The target was a GCN5 family acetyltransferase from Pseudoalteromonadaceae.

Target sequence: MAISFNTPRLNVIEINSNTAKLEQTTLVNALPSILTPAVVEILPSYFQGIDSIAAAEKWLANMLNECRLLMLQSQQQEVVGLLFIYTENHDAHIGYLLAEQYWGRGLAFELLQGFINLASTQSHWHKLIAGVDESNTPSIKLLKKLAFEEQASKENGMLFFEFNLNQGTQ

Starting antibody Fv, numbered sequentially along each chain: VH: QVQLQESGAGLVKPSETLSLTCGVAGGSISLKYWSWIRQPPGKGLEWIGEIYYTGFKNYNPSLKSRVTISVDTSKSQFSLKLSSVTAADTAVYYCARNDNTIDDRAAFDYWGQGTLVTVSS VL: DIQMTQSPSILSASVGDRVTITCRASQSILIALAWYQQKPGKAPTLVIYDADDLQSGVPSRFSGTESGTEFTLTISSLQPDDFATYYCQQGFSIPWTFGQGTKLEIK

In silico complex, binder last:
């Protein structure tokens, strides 16, 4: 079931093969301006080189085979960024990115708070999991402010944070 | 460490254009928002506008028709032009940095020392 | 535009006092609030960002809190260096706006 939600500054909608063509086209046209070198510097190679419409179309098709993808739009319908969701059993592994001009605007906190509220109504998710590079102090602070709990396990300099969707009901 | 320094004429005649430059030293101009903020003597702070290092910019709507901000990344400088000035534009002018690569900080972590611009005949 | 209203305008206090300055936003700004200290003839300096995070180098006697649209700056034990004017600033929506200031004076 496709998901959507709104925050004060963001309209968030899921993109998949059933999404209206206009909205898929909106995302494809925006991808080269979102996946800039600054944004993708620390991301896997399949995020790199998305500098044409054709590359963006291929990238989108591949991402939709791997995970659920949510498009973030401003009130003026500009594409602000993306939220990725990969569900493993009852665990939702999440990642996000914002176009670089939207950094430092409080939008990451706003996005994730809105997603936590949505996810709390979803019976099939028990836990949210986010991986963050150990040197990424701002993201670590962000997750802690959102009540994510740092886990003891590390993996190649990656810290993992969890939000138990059922923990607050005891 | 990061240093910002305003420069420009401290006296501007009414109806002319106020023009300031901010030099950025000790840090990168890239991946940051650069702002102009002013403070009339004995009064509060007013944000004038900002520019991202790529040239993307936002202006205070109250001043938008008179403001031009530009950036020259090769010189590590950004500038303010405020046209058609009046006595109401007399203020200390600051340049300031918003480091938008640090978390959701919508704040100004480095400021220049400020330069007084007086609008007088 | 989001209005930021500070209180009090002037606060008289002695070294060692606990002082609290309040800032109210005209609408929700989530946690997008910063506090600045400004001494006469000097530029403002960042004290608190994201409502309650201390800027590097700021003494731990400074703290911030948030409740709805009301934000506070607290200095737990006032020092001579803390006498200054304090401004809040919202970083939620352009234009970025400041409170009118609170002058903290020695009693």
């Amino acid at each position: 079931m496709a998901i959507s939600f709104n925050t004060p500054r963001l309209n968030v909608i899921e993109i998949n093969s059933n999404t209206a063509k206009l909205e898929q086209t909106t995302l494809v046209n925006a991808l080269p301006s979102i996946l800039t070198p600054a944004v993708v510097e620390i991301l896997p190679s399949y995020f790199q080189g998305i500098d044409s419409i054709a590359a963006a179309e291929k990238w989108l098709a591949n991402m939709l085979n791997e995970c659920r993808l949510l498009m973030l739009q401003s009130q003026q319908q500009e594409v602000v960024g993306l939220l990725f969701i990969y569900t493993e059993n009852h665990d939702a592994h999440i990642g996000y990115l914002l176009a670089e001009q939207y950094w430092g605007r409080g939008l990451a906190f706003e996005l994730l708070q809105g997603f936590i509220n949505l996810a709390s109504t979803q019976s099939h998710w028990h836990k949210l999991i986010a991986g963050v590079d150990e040197s990424n102090t701002p993201s670590i602070k962000l997750l802690k402010k959102l009540a994510f709990e740092e886990q003891a396990s590390k993996e190649n300099g990656m810290l993992f944070f969890e939000f138990n969707l059922n923990q607050g009901t005891q | 460490q990061v240093q910002l320094q305003e420069s420009g004429a401290g006296l501007v005649k009414p109806s002319e254009t106020l023009s300031l430059t901010c030099g950025v030293a000790g840090g990168s101009i890239s991946l940051k928002y650069w702002s102009w903020i002013r403070q009339p003597p004995g009064k509060g702070l007013e944000w004038i506008g900002e520019i991202y290092y790529t040239g993307f910019k936002n202006y205070n709507p109250s001043l938008k028709s008179r403001v031009t901000i530009s950036v020259d990344t090769s010189k590590s400088q950004f500038s303010l032009k405020l046209s058609s000035v009046t006595a109401a534009d007399t203020a200390v002018y600051y340049c300031a940095r918003n480091d938008n690569t640090i978390d959701d900080r919508a704040a100004f972590d480095y400021w220049g020392q400020g330069t007084l611009v007086t609008v007088s005949s | 535009d989001i209005q930021m209203t500070q209180s009090p305008s002037i606060l008289s206090a002695s070294v060692g006092d606990r002082v609290t300055i309040t800032c109210r936003a005209s609408q929700s700004i989530l946690i997008a609030l910063a506090w600045y200290q400004q001494k006469p003839g000097k530029a403002p300096t960042l004290v608190i960002y994201d409502a309650d995070d201390l800027q590097s180098g700021v003494p731990s006697r400074f703290s911030g809190t948030e409740s709805g649209t009301e934000f506070t700056l607290t200095i737990s034990s006032l020092q001579p260096d803390d006498f200054a004017t304090y401004y809040c600033q919202q970083g939620f929506s352009i234009p970025w706006t400041f409170g009118q200031g609170t002058k903290l004076e020695i009693k």

All structures and outcomes here came from computational prediction, and none was measured in an assay.

## Trial 1: heavy-chain Glu50

With glutamine in place of heavy-chain Glu50, predicted binding was far weaker than for the starting design. The glutamate had formed a salt bridge with target Arg105. Glutamine is nearly the same size but uncharged, so loss of the charge pair was the likely cause, although the variant could not be placed reliably on the target. Glu50 was retained.

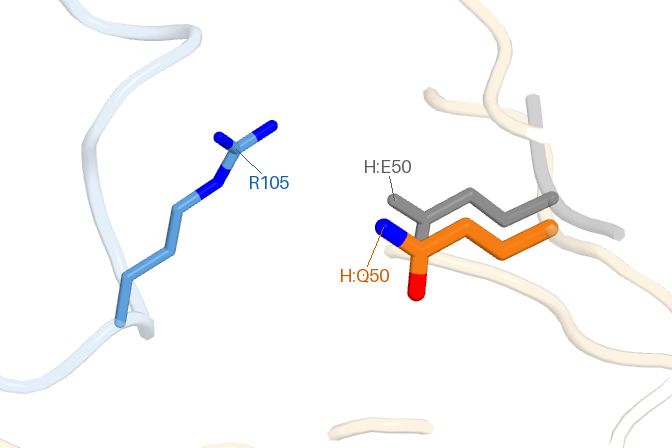
Glutamine (orange) in place of heavy-chain Glu50 (gray), with target Arg105 (blue). These views use one predicted model apiece and draw its polar contacts as dashes; the text counts only contacts that most of the models share.

## Trial 2: heavy-chain Leu31 and light-chain Asp52

Aspartate in place of heavy-chain Leu31, together with leucine in place of light-chain Asp52, was predicted to destabilize the complex. Leu31 had only grazed target Ala38 and Glu100, while Asp52 had made a salt bridge with target Lys145. The variant's pose was uncertain. Either bringing an acid near Glu100 or removing one from Lys145 could have been costly, and neither substitution was kept.

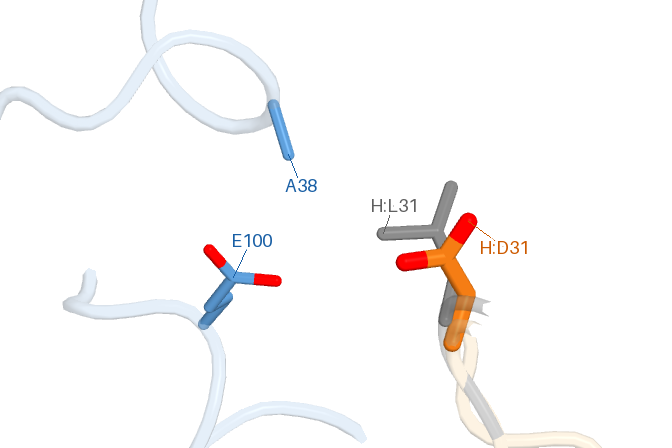
Aspartate in place of heavy-chain Leu31, with target Ala38 and Glu100.

## Trial 3: heavy-chain Thr101

Glycine in place of heavy-chain Thr101 made the modelled interaction weaker. This threonine in the CDR-H3 loop had made only marginal contact with target Trp103 and Pro138, and the variant gave no dependable pose, so the contacts did not explain the result. Glycine may have made this part of the loop too flexible. The starting design remained the best design so far.

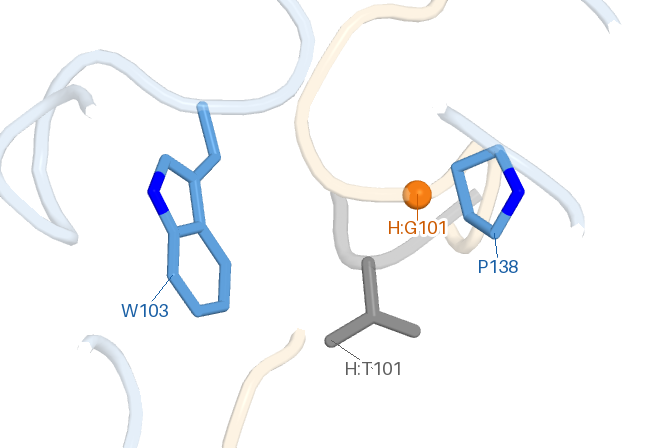
Glycine in place of heavy-chain Thr101, with target Trp103 and Pro138.

## Trial 4: heavy-chain Ile102

Phenylalanine in place of heavy-chain Ile102 left predicted binding about the same. The isoleucine had rested against target Pro138, whereas the phenylalanine formed a main-chain hydrogen bond with the backbone of target Gly104. One contact appeared to have been traded for another, with no evident benefit from the aromatic ring. Ile102 stayed.

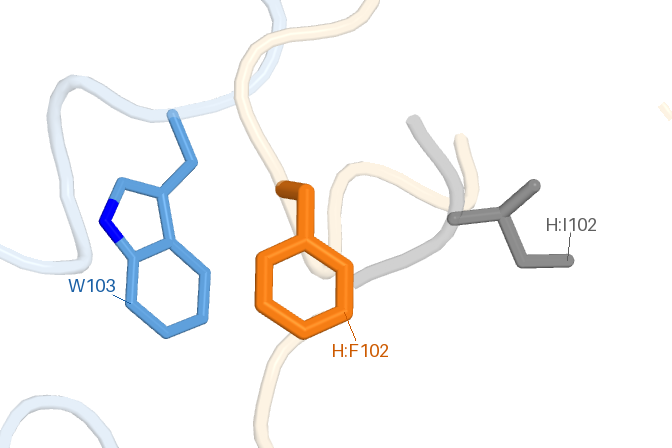
Phenylalanine in place of heavy-chain Ile102, with target Trp103 and the old binder laid onto the new pose.

## Trial 5: heavy-chain Glu50 and Asp103

With tyrosine in place of heavy-chain Glu50 and valine in place of heavy-chain Asp103, the modelled interface deteriorated sharply. Tyrosine could not reproduce the salt bridge to target Arg105, while Asp103 had only brushed target Gly104 and Leu142. No reliable pose emerged. Trial 1 suggested that losing Glu50 could have been enough, but the valine's share was unknown. Both were discarded.

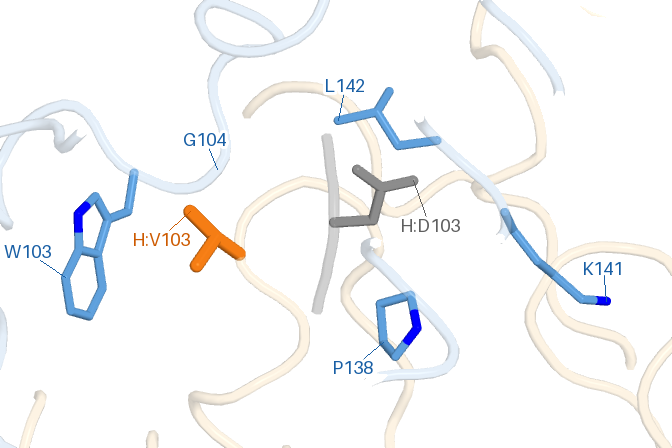
Valine in place of heavy-chain Asp103, with target Trp103, Gly104, Pro138, Lys141 and Leu142.

## Trial 6: heavy-chain Glu50 and light-chain Phe92

Aspartate in place of both heavy-chain Glu50 and light-chain Phe92 had a strongly negative predicted effect. Phe92, in CDR-L3, had lain against target Pro8 and Arg9 and hydrogen-bonded to Arg9 through its backbone. The variant's contacts could not be established. The shorter acid at position 50 may have struggled to reach target Arg105, or the lost aromatic surface at position 92 may have mattered. The trial could not separate these, and the pair was dropped.

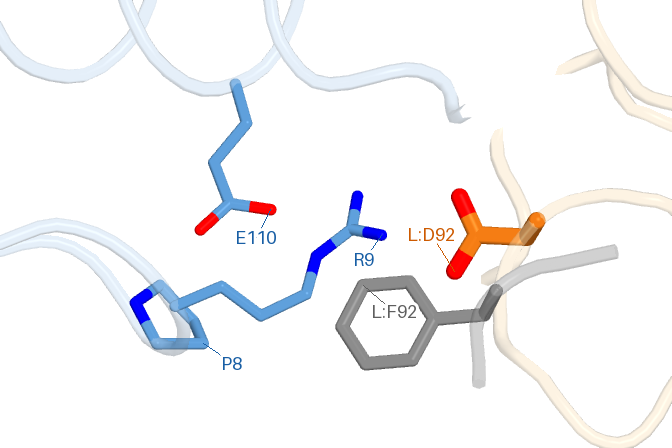
Aspartate in place of light-chain Phe92, with target Pro8, Arg9 and Glu110.

## Trial 7: heavy-chain Ala106

With glycine in place of heavy-chain Ala106, the modelled interface improved. The alanine had scarcely reached target Gly104, but the glycine formed a backbone-to-backbone hydrogen bond with it. Elsewhere in CDR-H3, Thr101 gained the same kind of bond to Gly104, and Ile102 settled against target Tyr96 and Leu97.

Removing the methyl group probably gave the loop the room or freedom to bring its main chain alongside the target's. This variant became the best design so far.

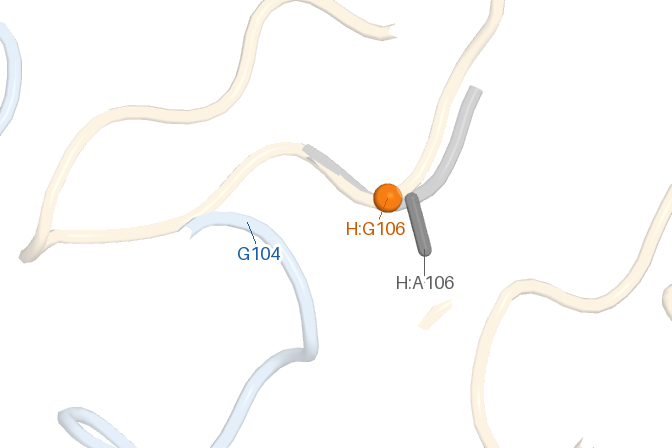
Glycine in place of heavy-chain Ala106, with target Gly104.

## Trial 8: heavy-chain Arg105

Alanine in place of heavy-chain Arg105 made predicted binding far stronger. The arginine had only skimmed target Gly104, and the alanine's contacts with target Gly104, Arg105 and Gly106 were also faint. The main changes were at neighbouring positions. Heavy-chain Asp103 gained a hydrogen bond to the backbone of target Ser139. Heavy-chain Asp104 exchanged its side-chain hydrogen bond and packing at target Gly106 for backbone-to-backbone bonds with target Arg105 and Gly106. Further away, heavy-chain Tyr33 lost its packing against target Gln101.

A long, positive side chain near the target's own arginine may have hindered the loop's approach, which a small, neutral one allowed. Alanine was carried forward along with the glycine from trial 7.

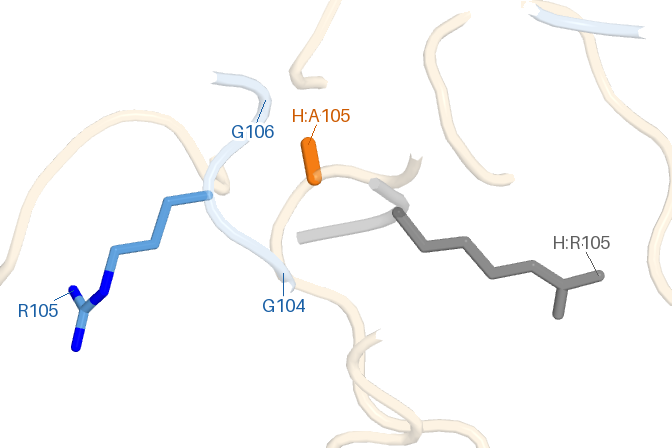
Alanine in place of heavy-chain Arg105, with target Gly104, Arg105 and Gly106.

## Trial 9: heavy-chain Asn98

Aspartate in place of heavy-chain Asn98 was predicted to destabilize the complex severely, relative to the best design so far. The asparagine had hardly contacted target Gly104. The aspartate formed a salt bridge with target Arg105, and light-chain Phe92 gained contact with target Pro8, but heavy-chain Tyr33 lost a hydrogen bond to that arginine.

These contacts did not account for so large a loss. Another acid near an arginine already paired with heavy-chain Glu50 may have been costly to bury, or may have disturbed the existing network. Asn98 was kept.

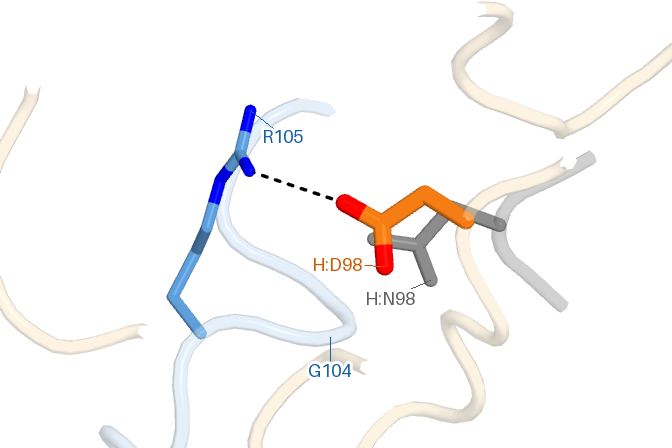
Aspartate in place of heavy-chain Asn98, with target Gly104 and Arg105.

## Trial 10: heavy-chain Asn100 and Ala105

With phenylalanine in place of heavy-chain Asn100 and leucine in place of heavy-chain Ala105, the modelled interaction got much weaker. Both original residues had touched the target only lightly. The phenylalanine pressed against target Trp103 and Gly104, and the leucine against target Gly106. Light-chain Asp53 gained a salt bridge with target Lys141, while heavy-chain Ile102 lost its packing against target Leu97.

Despite the added contacts, the extra bulk may have crowded a region where the backbones ran close together. Neither substitution could be blamed alone, and neither was retained.

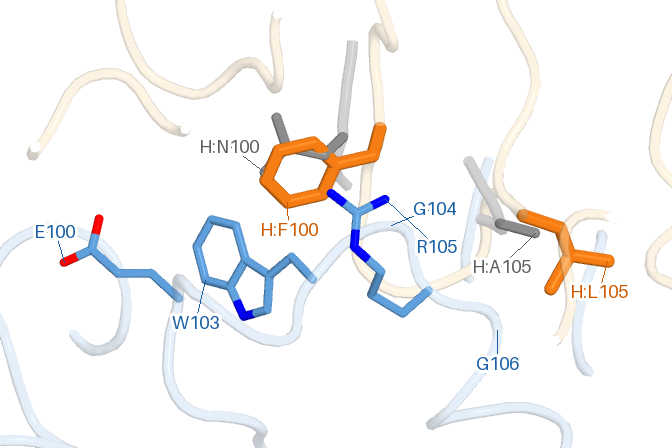
Phenylalanine and leucine in place of heavy-chain Asn100 and Ala105, with target Glu100, Trp103, Gly104, Arg105 and Gly106.

## Trial 11: heavy-chain Asp104

Glutamine in place of heavy-chain Asp104 had an essentially neutral predicted effect. The backbone hydrogen bonds to target Arg105 and Gly106 persisted, although the one to target Gly104 did not. This position engaged the target through its main chain, which probably explained why a different side chain was tolerated. The best design so far was unchanged.

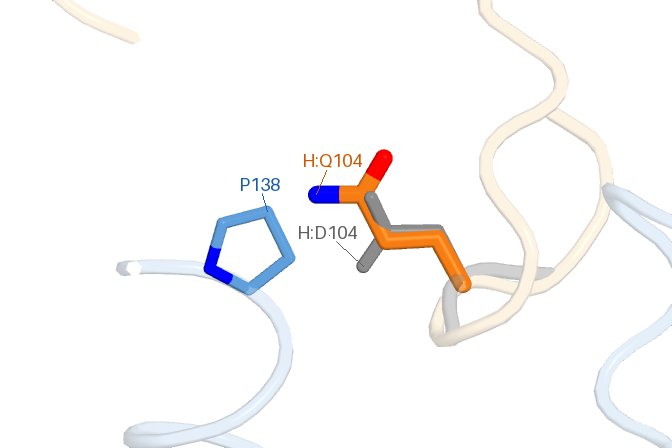
Glutamine in place of heavy-chain Asp104, with target Pro138.

## Trial 12: heavy-chain Asp103

Phenylalanine in place of heavy-chain Asp103 weakened predicted binding. Though peripheral in the starting design, the aspartate by now hydrogen-bonded to target Tyr96 and Ser139 and nestled against Pro138, Ser139 and Leu142. Phenylalanine managed only a glancing contact with target Gly104.

In the heavy chain, Thr101 also lost its backbone bond to target Gly104, and Ile102 came away from target Tyr96 and Leu97. New packing of Thr101 against target Trp103, and of Asp104 against target Gly106, did not compensate. A large ring unable to make the aspartate's hydrogen bonds seemed to have displaced the loop, and it was not adopted.

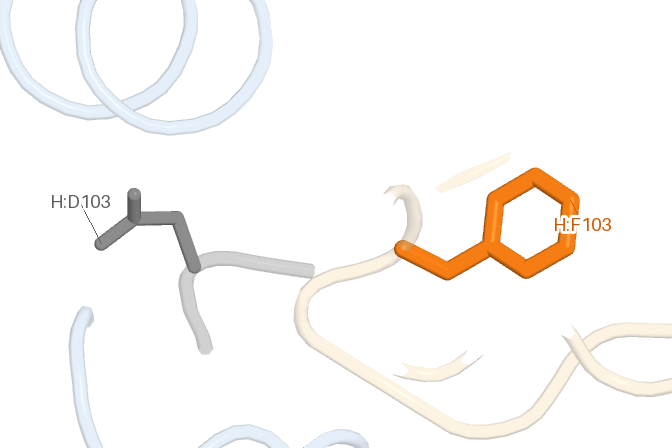
Phenylalanine in place of heavy-chain Asp103, with the old binder laid onto the new pose and no target residue near enough to draw.

## Trial 13: heavy-chain Asp103

With tryptophan in place of heavy-chain Asp103, the modelled interface deteriorated greatly. Like phenylalanine, it gave up the aspartate's contacts and merely grazed target Gly104. The same neighbouring contacts were lost and gained, and heavy-chain Asp104 additionally hydrogen-bonded to the backbone of target Ala108. Together, the aromatic variants suggested that this site suited a compact hydrogen-bond acceptor. Asp103 remained.

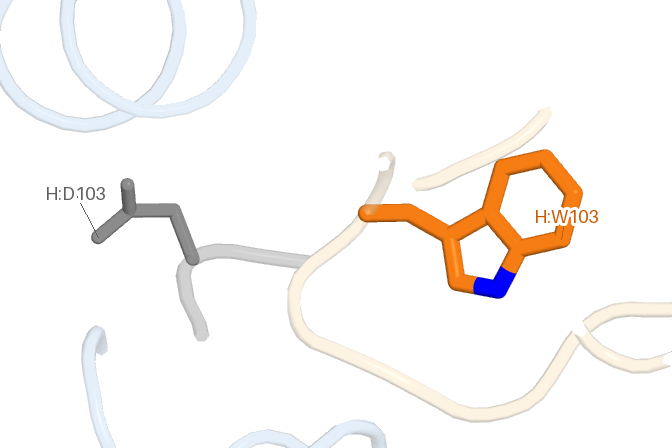
Tryptophan in place of heavy-chain Asp103, with the old binder laid onto the new pose and no target residue near enough to draw.

## Trial 14: heavy-chain Ile102 and light-chain Phe92

For tryptophan in place of heavy-chain Ile102 with tyrosine in place of light-chain Phe92, the predicted effect was negative. Tryptophan lay against target Tyr96, Leu97, Leu98 and Trp103, as isoleucine had. Tyrosine preserved the contacts with target Arg9 and added a hydrogen bond to target Glu110. Heavy-chain Leu31 and Tyr33 gained packing against target Ala38 and Gln101, respectively, but heavy-chain Asp103 lost its bond to the backbone of target Ser139.

The contacts offered no clear explanation, and the effects of the substitutions could not be separated. Both were set aside.

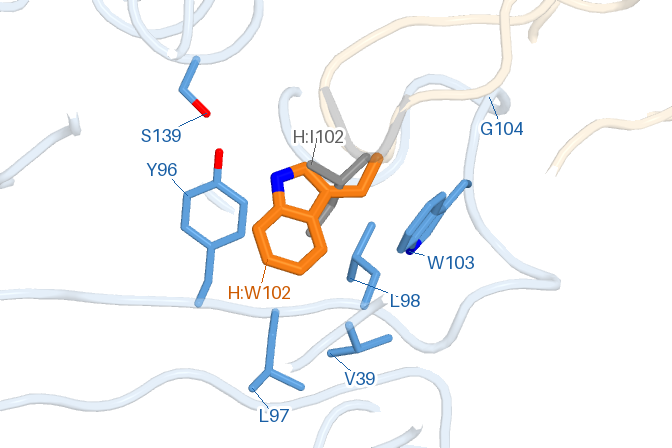
Tryptophan in place of heavy-chain Ile102, with target residues including Tyr96, Leu97, Leu98 and Trp103.

## Trial 15: heavy-chain Thr101

Proline in place of heavy-chain Thr101 was predicted to destabilize the complex. It kept the backbone hydrogen bond with target Gly104 and added packing against target Pro138, but heavy-chain Ile102 no longer rested on target Tyr96 and Leu97. Proline's constrained backbone may have shifted its neighbour. Since glycine had also fared worse in trial 3, threonine plausibly supported a loop shape that neither replacement favored. It was retained.

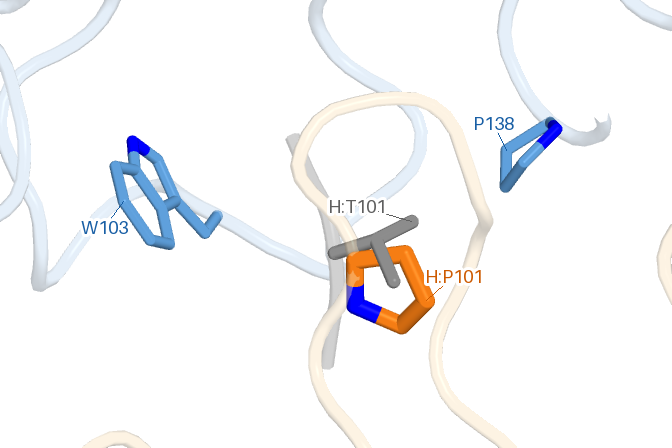
Proline in place of heavy-chain Thr101, with target Trp103 and Pro138.

## Trial 16: heavy-chain Asp104 and light-chain Ala32

With serine in place of heavy-chain Asp104 and asparagine in place of light-chain Ala32, the modelled interaction got stronger. Ala32, in CDR-L1, had made no consistent contact, whereas asparagine hydrogen-bonded to the backbone of target Arg105. Serine maintained the main-chain bonds to target Arg105 and Gly106, although heavy-chain positions 104 and 106 both lost theirs to target Gly104.

The amide may have supplied a useful partner for the target backbone, and the smaller, uncharged serine may have fitted more easily. Neither was tested alone, so the gain belonged to the pair, and both were carried forward.

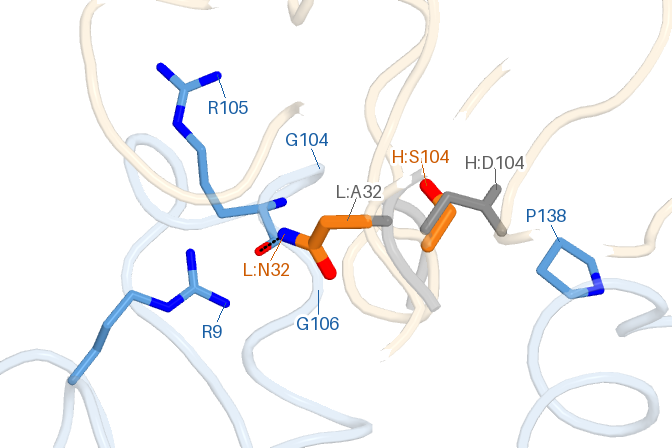
Serine in place of heavy-chain Asp104 and asparagine in place of light-chain Ala32, with target Arg9, Gly104, Arg105, Gly106 and Pro138.

## The resulting design

The best design overall came from trial 16 and differed from the start by heavy-chain Ser104, Ala105 and Gly106 and light-chain Asn32. Its predicted binding was far stronger than the starting design's, and its interface was modelled with confidence.

Final sequence: VH: QVQLQESGAGLVKPSETLSLTCGVAGGSISLKYWSWIRQPPGKGLEWIGEIYYTGFKNYNPSLKSRVTISVDTSKSQFSLKLSSVTAADTAVYYCARNDNTIDSAGAFDYWGQGTLVTVSS VL: DIQMTQSPSILSASVGDRVTITCRASQSILINLAWYQQKPGKAPTLVIYDADDLQSGVPSRFSGTESGTEFTLTISSLQPDDFATYYCQQGFSIPWTFGQGTKLEIK

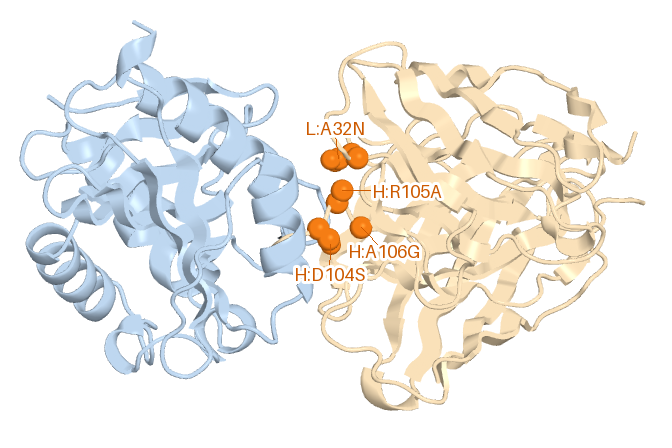
The whole final complex, with the target in pale blue, the binder in pale orange and side chains that differ from the start as orange spheres.

## What the predictions favored

The predictions favored a CDR-H3 whose backbone could pair with the target loop from Gly104 to Gly106. This called for small residues at heavy-chain positions 105 and 106, with threonine at 101. Position 104 was more permissive, and serine there did well together with light-chain Asn32. Heavy-chain position 102 suited a hydrophobic side chain such as isoleucine against target Tyr96, Leu97, Leu98 and Trp103, while position 103 suited aspartate, bonded to target Tyr96 and Ser139.

Around that loop, the models favored glutamate at heavy-chain position 50, paired with target Arg105, against which heavy-chain Tyr33 and light-chain Trp96 also rested. Other contacts were present but not tested individually. Heavy-chain Tyr52 and Tyr53 bonded to target Glu100, light-chain Asp52 and Asp53 paired with target Lys145, light-chain Leu30 and Ile31 covered target Phe109, and light-chain Phe92 lay against target Pro8 and Arg9.

In the heavy chain, the predictions argued against neutralizing Glu50, adding an acid at 98, using glycine or proline at 101, placing a large aromatic at 103, or enlarging 100 and 105 together. They favored a close backbone fit over additional side-chain contacts.